Tuning a minibinder against a hydrogenase maturation protease

The target, a hydrogenase maturation protease sequence from a Saprospiraceae bacterium: MQDINNESTIVIGIGNCGRSDDGLGWALAEHIEESGRFKGDVQLRYQLQVEDAELISHYDQVVFIDAFAAQVENGYRTEKVVASDDFSFSTHEVAPEAIMYLCQNLYKVKPRASILLIGGKSWDMKIGLSPYAKANLRKAIAYFNEVMTEKVYLVNK

The starting binder, 66 residues long: RRRSTEASRRMFRIMFNLARRIAEDFVAAGRDEITDEFIARNYPGYTAYQTDLIVRLTRLFIRALR

This is the structural model for those sequences.
């Protein structure tokens, strides 16, 4: 993830704040929007839909934010999202890789795509992040803030 | 959530290619109204969710072709 703080970048927080740590994607996305420091667009999704390929096709870069059920030392990780038709559609779920496939094969554009995954461990039907998820969210916030300022010269802009 | 099966991958490709073909026909005929009812009637054998997905993909293709 680099050069993300511009009007041609969209952030999409994915999740369900009614299921504990599945709210992590929304929590970071809302924090980014509320900070007023991000110049790009922020959207929230319960789950991705094929129409999101049209939305994303208007941007040079997309950053997906989601929870994942794994314990990682740093609490989060980033991955490139590579367009792929090898991901099947389940009844109600469209993978980021499939969305990028649609961008390339339907709209003939290739936005840069990354996913920021934040570790969670509670998926109960309740509102609120676990202490584990909150700690990981803080690390992800710090990371995003650092990446957001890199183009503006990290030393006093 | 990242699960896929051979049957699911084949079904996606079938629906994707069907949607593209229908969209091409609609644009050529000057038609832009595609509905779940049209798909259910003319392409029976899809579930309600698959029918809706075909319709939504077809709408995306129609917009992209124009």
């Amino acid at each position: 993830m680099q050069d993300i703080n511009n009007e041609s970048t969209i952030v999409i927080g994915i999740g369900n704040c009614g299921r504990s740590d599945d709210g992590l994607g929304w929590a970071l996305a809302e924090h980014i929007e509320e900070s007023g420091r991000f110049k790009g667009d922020v959207q929230l999704r319960y789950q991705l839909q094929v129409e999101d390929a049209e939305l994303i096709s208007h941007y040079d870069q997309v950053v997906f934010i989601d929870a994942f059920a794994a314990q990682v030392e740093n609490g989060y990780r980033t991955e490139k999202v590579v367009a792929s038709d090898d991901f099947s559609f389940s009844t109600h779920e469209v993978a980021p890789e499939a969305i990028m496939y649609l961008c390339q094969n339907l709209y003939k554009v290739k936005p840069r795509a990354s996913i920021l995954l934040i570790g969670g461990k509670s998926w109960d039907m309740k509102i609120g992040l676990s202490p584990y998820a909150k700690a990981n969210l803080r690390k992800a916030i710090a990371y995003f803030n650092e990446v957001m300022t890199e183009k503006v010269y990290l030393v006093n802009k | 959530r990242r699960r896929s099966t051979e049957a699911s991958r084949r079904m996606f490709r079938i629906m994707f290619n069907l949607a593209r073909r229908i969209a091409e026909d609609f644009v050529a005929a000057g038609r832009d109204e595609i509905t779940d009812e049209f798909i259910a009637r003319n392409y029976p054998g899809y579930t309600a969710y698959q029918t809706d997905l075909i319709v939504r993909l077809t709408r995306l293709f129609i917009r992209a072709l124009r």

The site combined a target loop, S84 to H92, with helices bearing nonpolar V50, Y101, L102, L106 and Y107 and acidic E51, E54 and E97. The binder approached it with its N-terminal loop and helices 1 and 3. All structures and binding changes described here were predicted by computer rather than measured. Each mutant was built on the best design so far, and its swaps, always in the binder, were discarded unless described as kept.

1. L60Y replaced a helix 3 leucine that lay against target V50, E51 and E54. The prediction: binding deteriorated versus the starting design. The mutant could not be placed reliably on the target, perhaps because a rigid phenol ring was too large for the space.

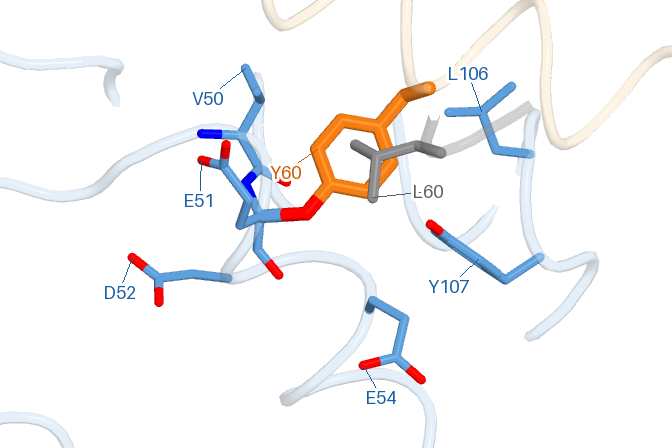
L60Y near target V50, E51, E54 and L106, with the old side chain gray, the new one orange and target residues blue. Only one of the repeated predictions is pictured each time, with dashes for its possible hydrogen bonds; the discussion ignores those that don't recur across predictions.

2. R2S, F12I and L57M changed a loop arginine that grazed target F87, a helix 1 ring against target F89 and Y101, and a helix 3 leucine on target V50. Versus the starting design, this mutant was predicted to be the weaker binder. No dependable complex emerged. Lost aromatic packing was one possible cause, though no swap was isolated.

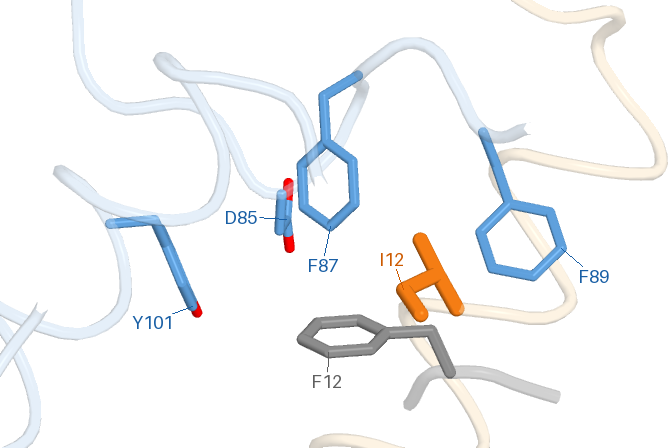
F12I with target D85, F87, F89 and Y101.

3. D36E altered helix 2, away from any lasting contact. In helix 3, Y49F changed a tyrosine on target T91 and H92, and L53F a leucine on target V50. With all three in place, predicted binding stayed about level. Binder F49 met target F89, H92 and E93, and binder F53 met target V50 and F89, but these contacts brought no net benefit.

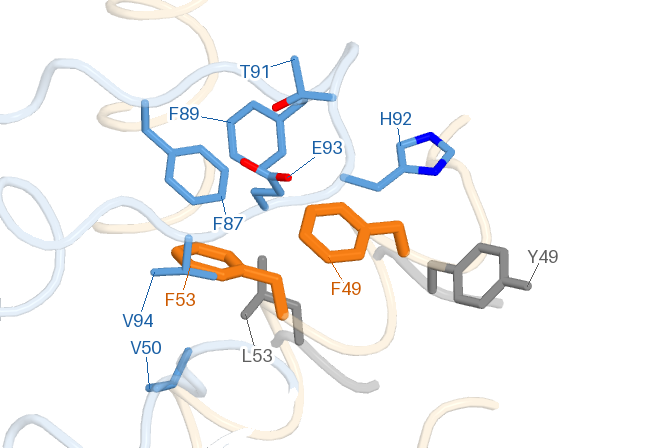
Y49F and L53F with target V50, F89, T91, H92 and E93.

4. R2K and R3L changed loop arginines that brushed target F87 and S88, respectively, while F12I again removed the ring facing target F89 and Y101. Swapped into the starting design, they impaired predicted binding. The binder's placement became uncertain. Two weaker mutants now shared F12I, which suggested, without proving, that the ring mattered.

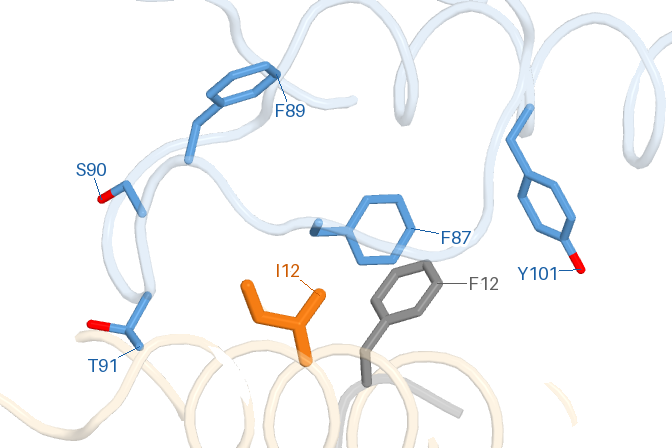
F12I with target F87, F89, S90, T91 and Y101.

5. S4T changed a loop serine on target S88, M11F a helix 1 methionine with no regular partner, and Y49E the tyrosine on target T91 and H92. The prediction: binding improved greatly, and all three were kept. Binder T4 rested on target F87, binder F11 on target F89 and S90, and binder E49 on target T91. Binder S8 also gained a hydrogen bond to the target F89 backbone, binder R2 a salt bridge to target E79, and binder F12 contact with target L102. A fuller grip on the target loop probably helped, but no single swap could be credited.

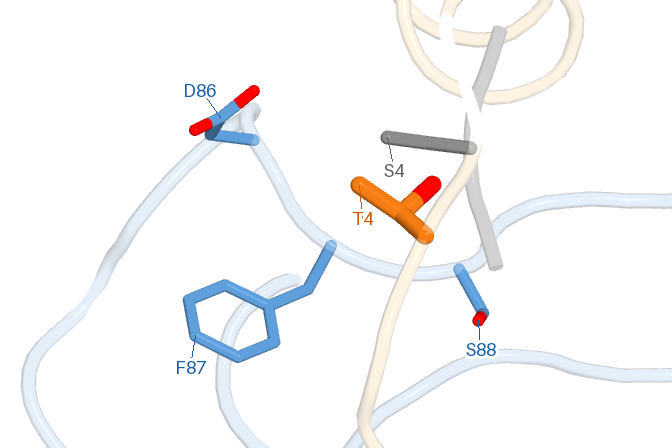
S4T with target D86, F87 and S88.

6. R9Y removed a helix 1 salt bridge to target D86. In helix 3, L57T changed a leucine on target V50 and L102, and A64P an alanine on target L106 and Y107. Versus the best design so far, the mutant was expected to bind far more weakly. It had no reliable bound structure. Lost charge pairing, reduced nonpolar surface and helix distortion by proline were all plausible causes.

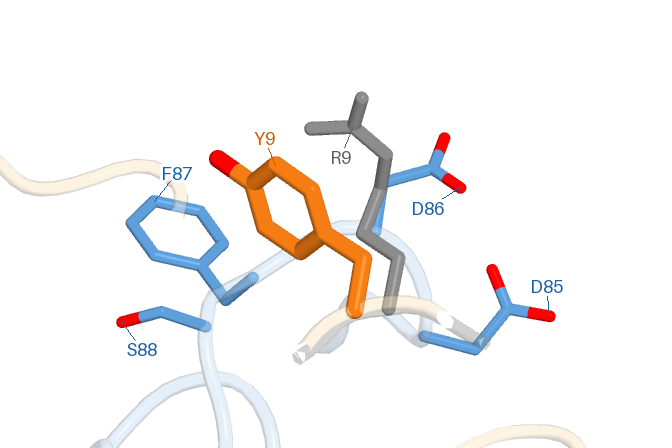
R9Y with target D85, D86, F87 and S88.

7. L53E replaced the helix 3 leucine that now lay among target V50, F89 and T91. With it in place, predicted binding fell sharply. The complex could not be modelled with confidence. Burying a carboxylate in this largely nonpolar patch would probably strip away its water without supplying a countercharge.

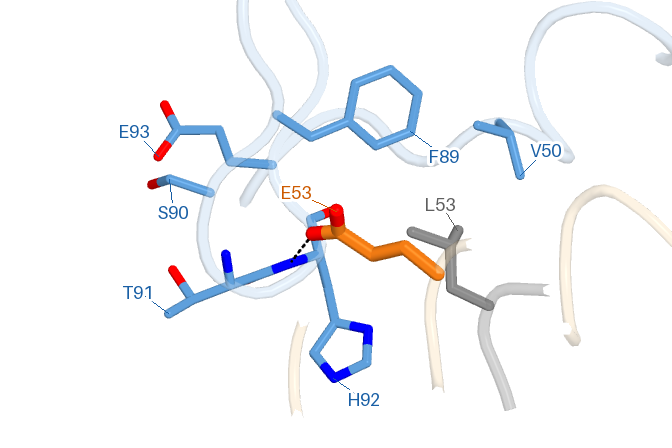
L53E with target V50, F89 and T91.

8. T4P changed the threonine on target F87, R13G a helix 1 arginine paired with target D85, and L60Q the leucine against target V50, E51, E54 and L106. Swapped into the best design so far, they severely impaired predicted binding. No clear binding geometry remained. Proline restricts a loop, glycine loosens a helix and glutamine adds polarity, so any could have contributed.

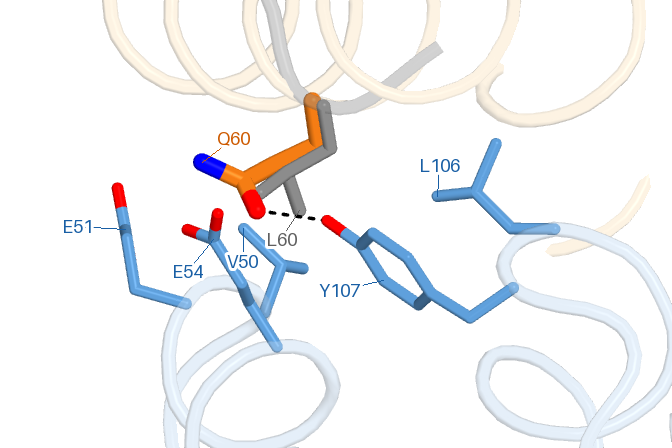
L60Q with target V50, E51, E54 and L106.

9. L53F, this time alone, enlarged the leucine touching target V50, F89 and T91. The prediction: binding deteriorated greatly. The ring retained those partners, but binder F11 lost target F89 and S90, and binder E49 lost target T91. Its bulk may have crowded F11, which was absent when mutant 3 tolerated the same swap.

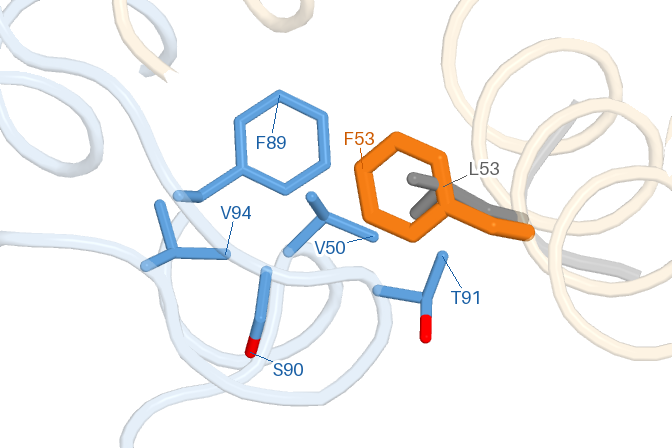
L53F with target V50, F89, S90 and T91.

10. Q50E put a charge on a helix 3 side chain resting on target T91. Versus the best design so far, this mutant was predicted to be much the stronger binder, and the swap was kept. Binder E50 still touched target T91, so the local contact did not explain the gain. Farther away, binder R1 paired with target E97 and reached target L117, binder R3 settled on target D86, and binder R2 lost its salt bridges to target E79 and E97.

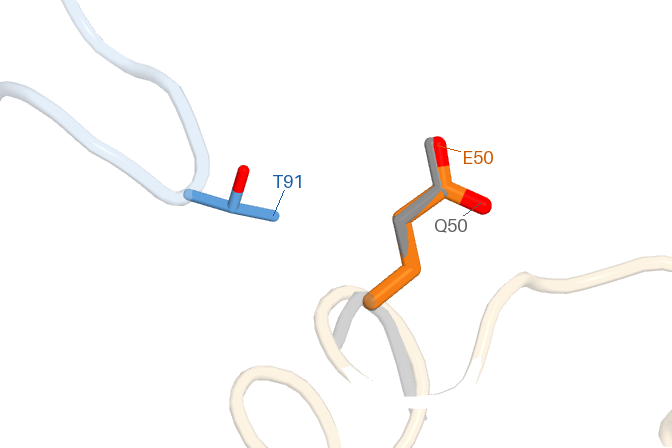
Q50E with target T91.

11. L53K introduced a positive charge where leucine met target V50, F89 and T91. With it in place, computed binding fell steeply. The lysine retained only target T91, and binder R1 and R3 lost their new contacts. Since both charges fared badly here, the patch probably needed a nonpolar partner.

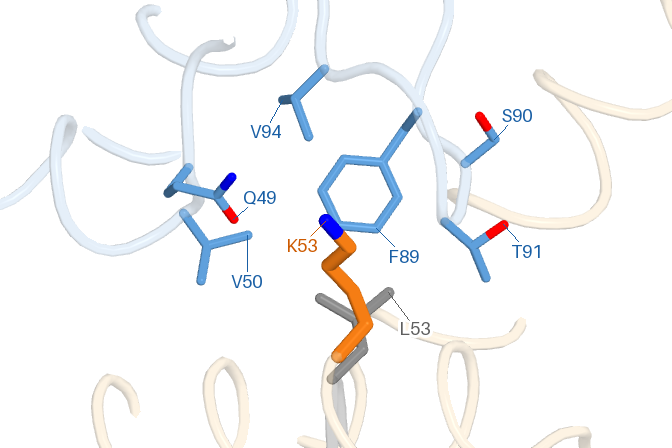
L53K with target V50, F89 and T91.

12. F61Y added a hydroxyl to the helix 3 ring on target L106. Swapped into the best design so far, it badly impaired modelled binding. The tyrosine still touched target L106, but packing was lost between binder R3 and target D86, and between binder F12 and target A98. The hydroxyl may have suited its nonpolar surroundings poorly, though the contacts gave no direct explanation.

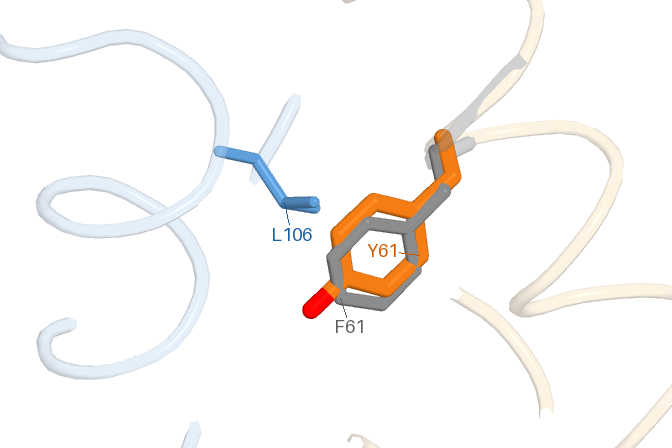
F61Y with target L106.

13. F11A removed the ring on target F89 and S90. E49R reversed a charge that touched target T91 and hydrogen-bonded to target H92, while A64R enlarged the alanine on target L106 and Y107. The prediction: binding deteriorated greatly. The binder shifted, and its A11 held no lasting contact. Binder R49 lay on target H92, and binder R64 added a hydrogen bond to the target Y107 backbone. These contacts apparently could not offset the losses.

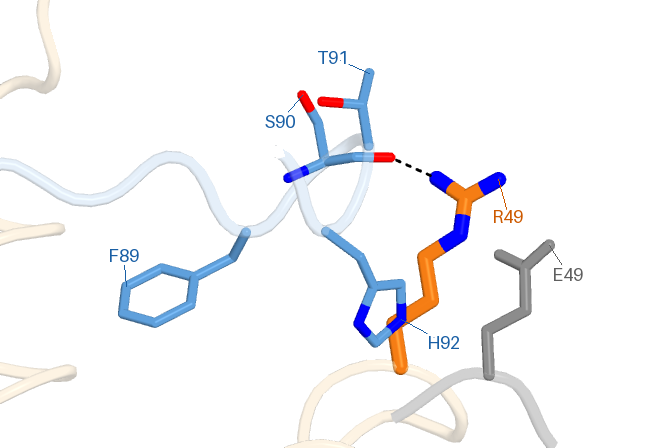
E49R with target F89, S90, T91 and H92.

14. T4K changed a threonine that touched target D86 and F87 and shared a backbone hydrogen bond with the former. F11Q replaced the ring on target F89 and S90, and R13N an arginine now just skimming target D85. Versus the best design so far, the mutant was predicted to bind far more weakly. Binder K4 retained only target F87, binder Q11 disengaged, and binder S8 lost its hydrogen bond, suggesting a looser hold on the target loop.

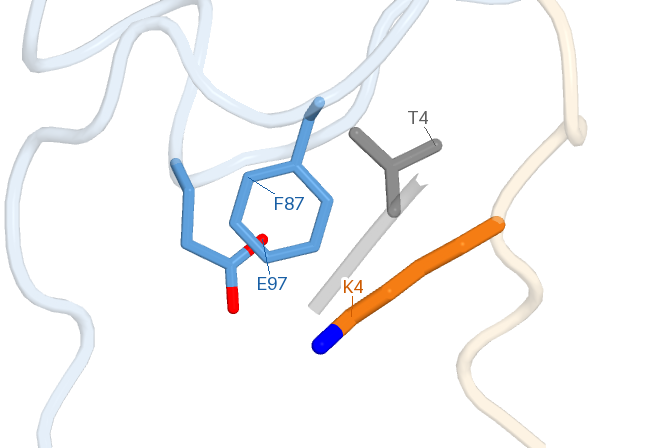
T4K with target F87 and E97, the old binder overlaid on the new pose.

15. R1Y changed the terminal arginine on target E97 and L117, R13Y the one near target D85, and R63K a helix 3 arginine paired with target E54. With these in place, predicted binding fell sharply. Neither tyrosine found a stable partner, whereas binder K63 preserved the salt bridge. Binder R2 engaged target E79 and S88, but binder R3 lost target D86, so a rearranged N-terminal loop may have been responsible.

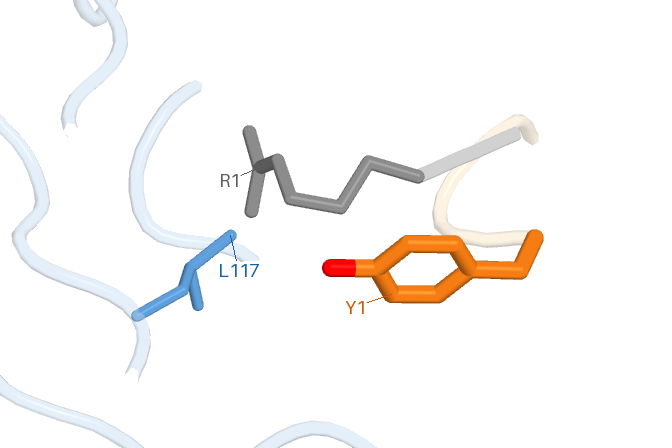
R1Y with target L117, the old binder overlaid on the new pose.

16. S8R replaced the small helix 1 residue hydrogen-bonded to the target F89 backbone. Swapped into the best design so far, it greatly impaired predicted binding. The arginine only grazed target F89 and E93. Binder R2 paired with target E93, while binder R3 and F12 lost some packing. There was probably too little room for a long side chain.

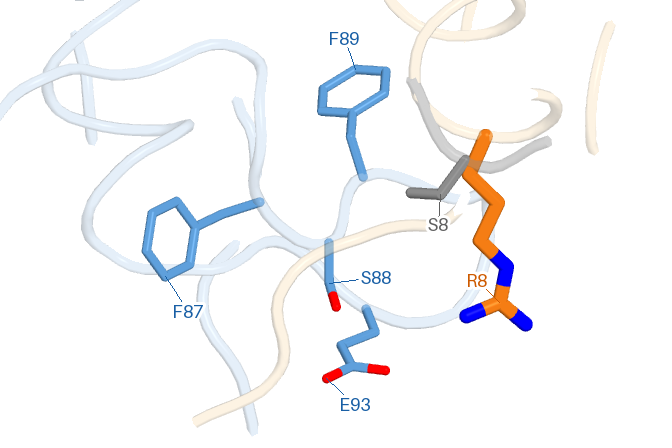
S8R with target F87, S88, F89 and E93.

17. R1L removed the charge paired with target E97, E50S shortened the residue on target T91, and A64P changed the alanine on target L106 and Y107. The prediction: binding deteriorated greatly. Binder L1 came away, binder S50 scarcely reached target T91, and binder P64 retained only target Y107. Every swap reduced contact, so each may have contributed.

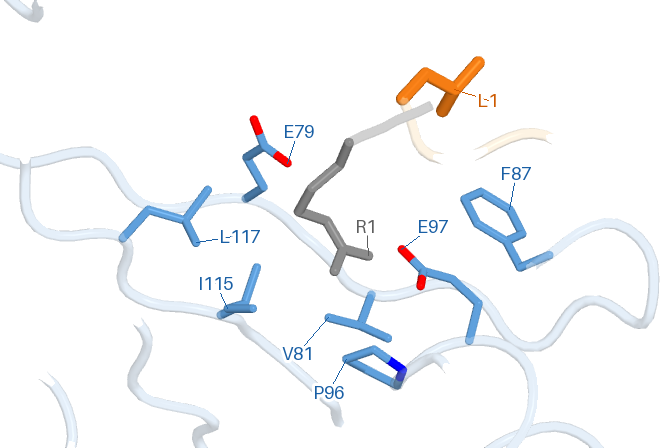
R1L with target E79, F87, E97 and L117.

18. F12H changed the ring now nestled among target D85, F89, A98, Y101 and L102. Versus the best design so far, this mutant was expected to be much the weaker binder. No trustworthy bound arrangement emerged. Together with the F12I mutants, this suggested that the pocket needed both the size and the nonpolar face of phenylalanine.

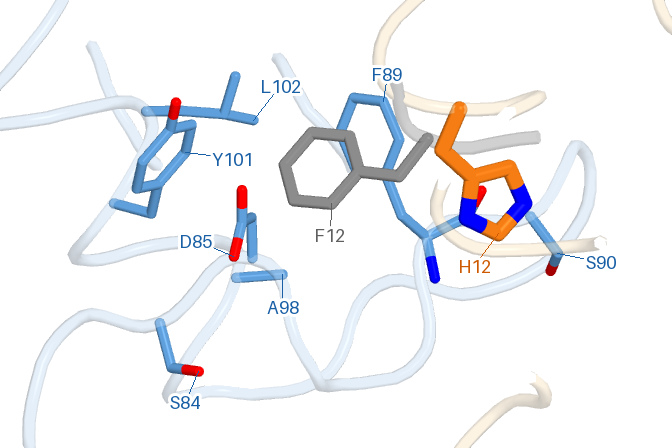
F12H with target D85, F89, A98, Y101 and L102.

19. S8G removed the side chain bonded to the target F89 backbone, while D25G in helix 1 and F38Y in helix 2 changed residues outside the interface. With these in place, predicted binding rose, and all three were kept. None of the new residues touched the target consistently, and binder R1 exchanged packing against target L117 for target E97. The contacts left the gain unexplained, but the serine's hydrogen bond was evidently dispensable in this combination.

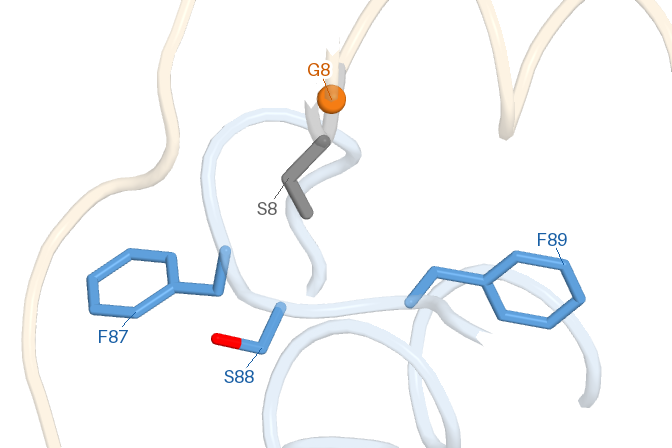
S8G with target F87, S88 and F89.

Mutant 19 was the best overall and was predicted to bind far better than the start. It carried S4T, S8G, M11F, D25G, F38Y, Y49E and Q50E.

Its sequence: RRRTTEAGRRFFRIMFNLARRIAEGFVAAGRDEITDEYIARNYPGYTAEETDLIVRLTRLFIRALR

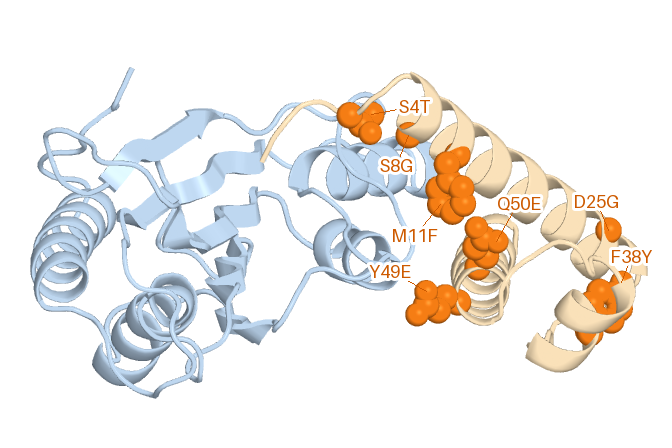
The whole final complex, with the target pale blue, the binder pale orange and side chains that differ from the start as orange spheres.

For this target, the predictions favored a closely fitted nonpolar center. In helix 1, phenylalanines at binder positions 11, 12 and 16 covered target F89, Y101 and L102. In helix 3, binder L53, L57, L60, F61 and A64 extended the packing from target F89 to target V50, L106 and Y107. Single swaps supported the choices at 12, 53, 60 and 61 most directly.

Around that center, the favored design matched target acids with arginines: binder R1 with target E79 and E97, binder R3 and R9 with target D86, binder R56 with target E51, and binder R63 with target E54. Along the target loop, it used threonine at binder position 4, a very small residue at 8, and glutamates at 49 and 50, with only Q50E shown to help alone. The predictions argued against charge at binder position 53, or a ring there alongside F11, and against a long side chain at 8, tyrosine at 60 or 61, and loss of phenylalanine at 12 or, less certainly, 11.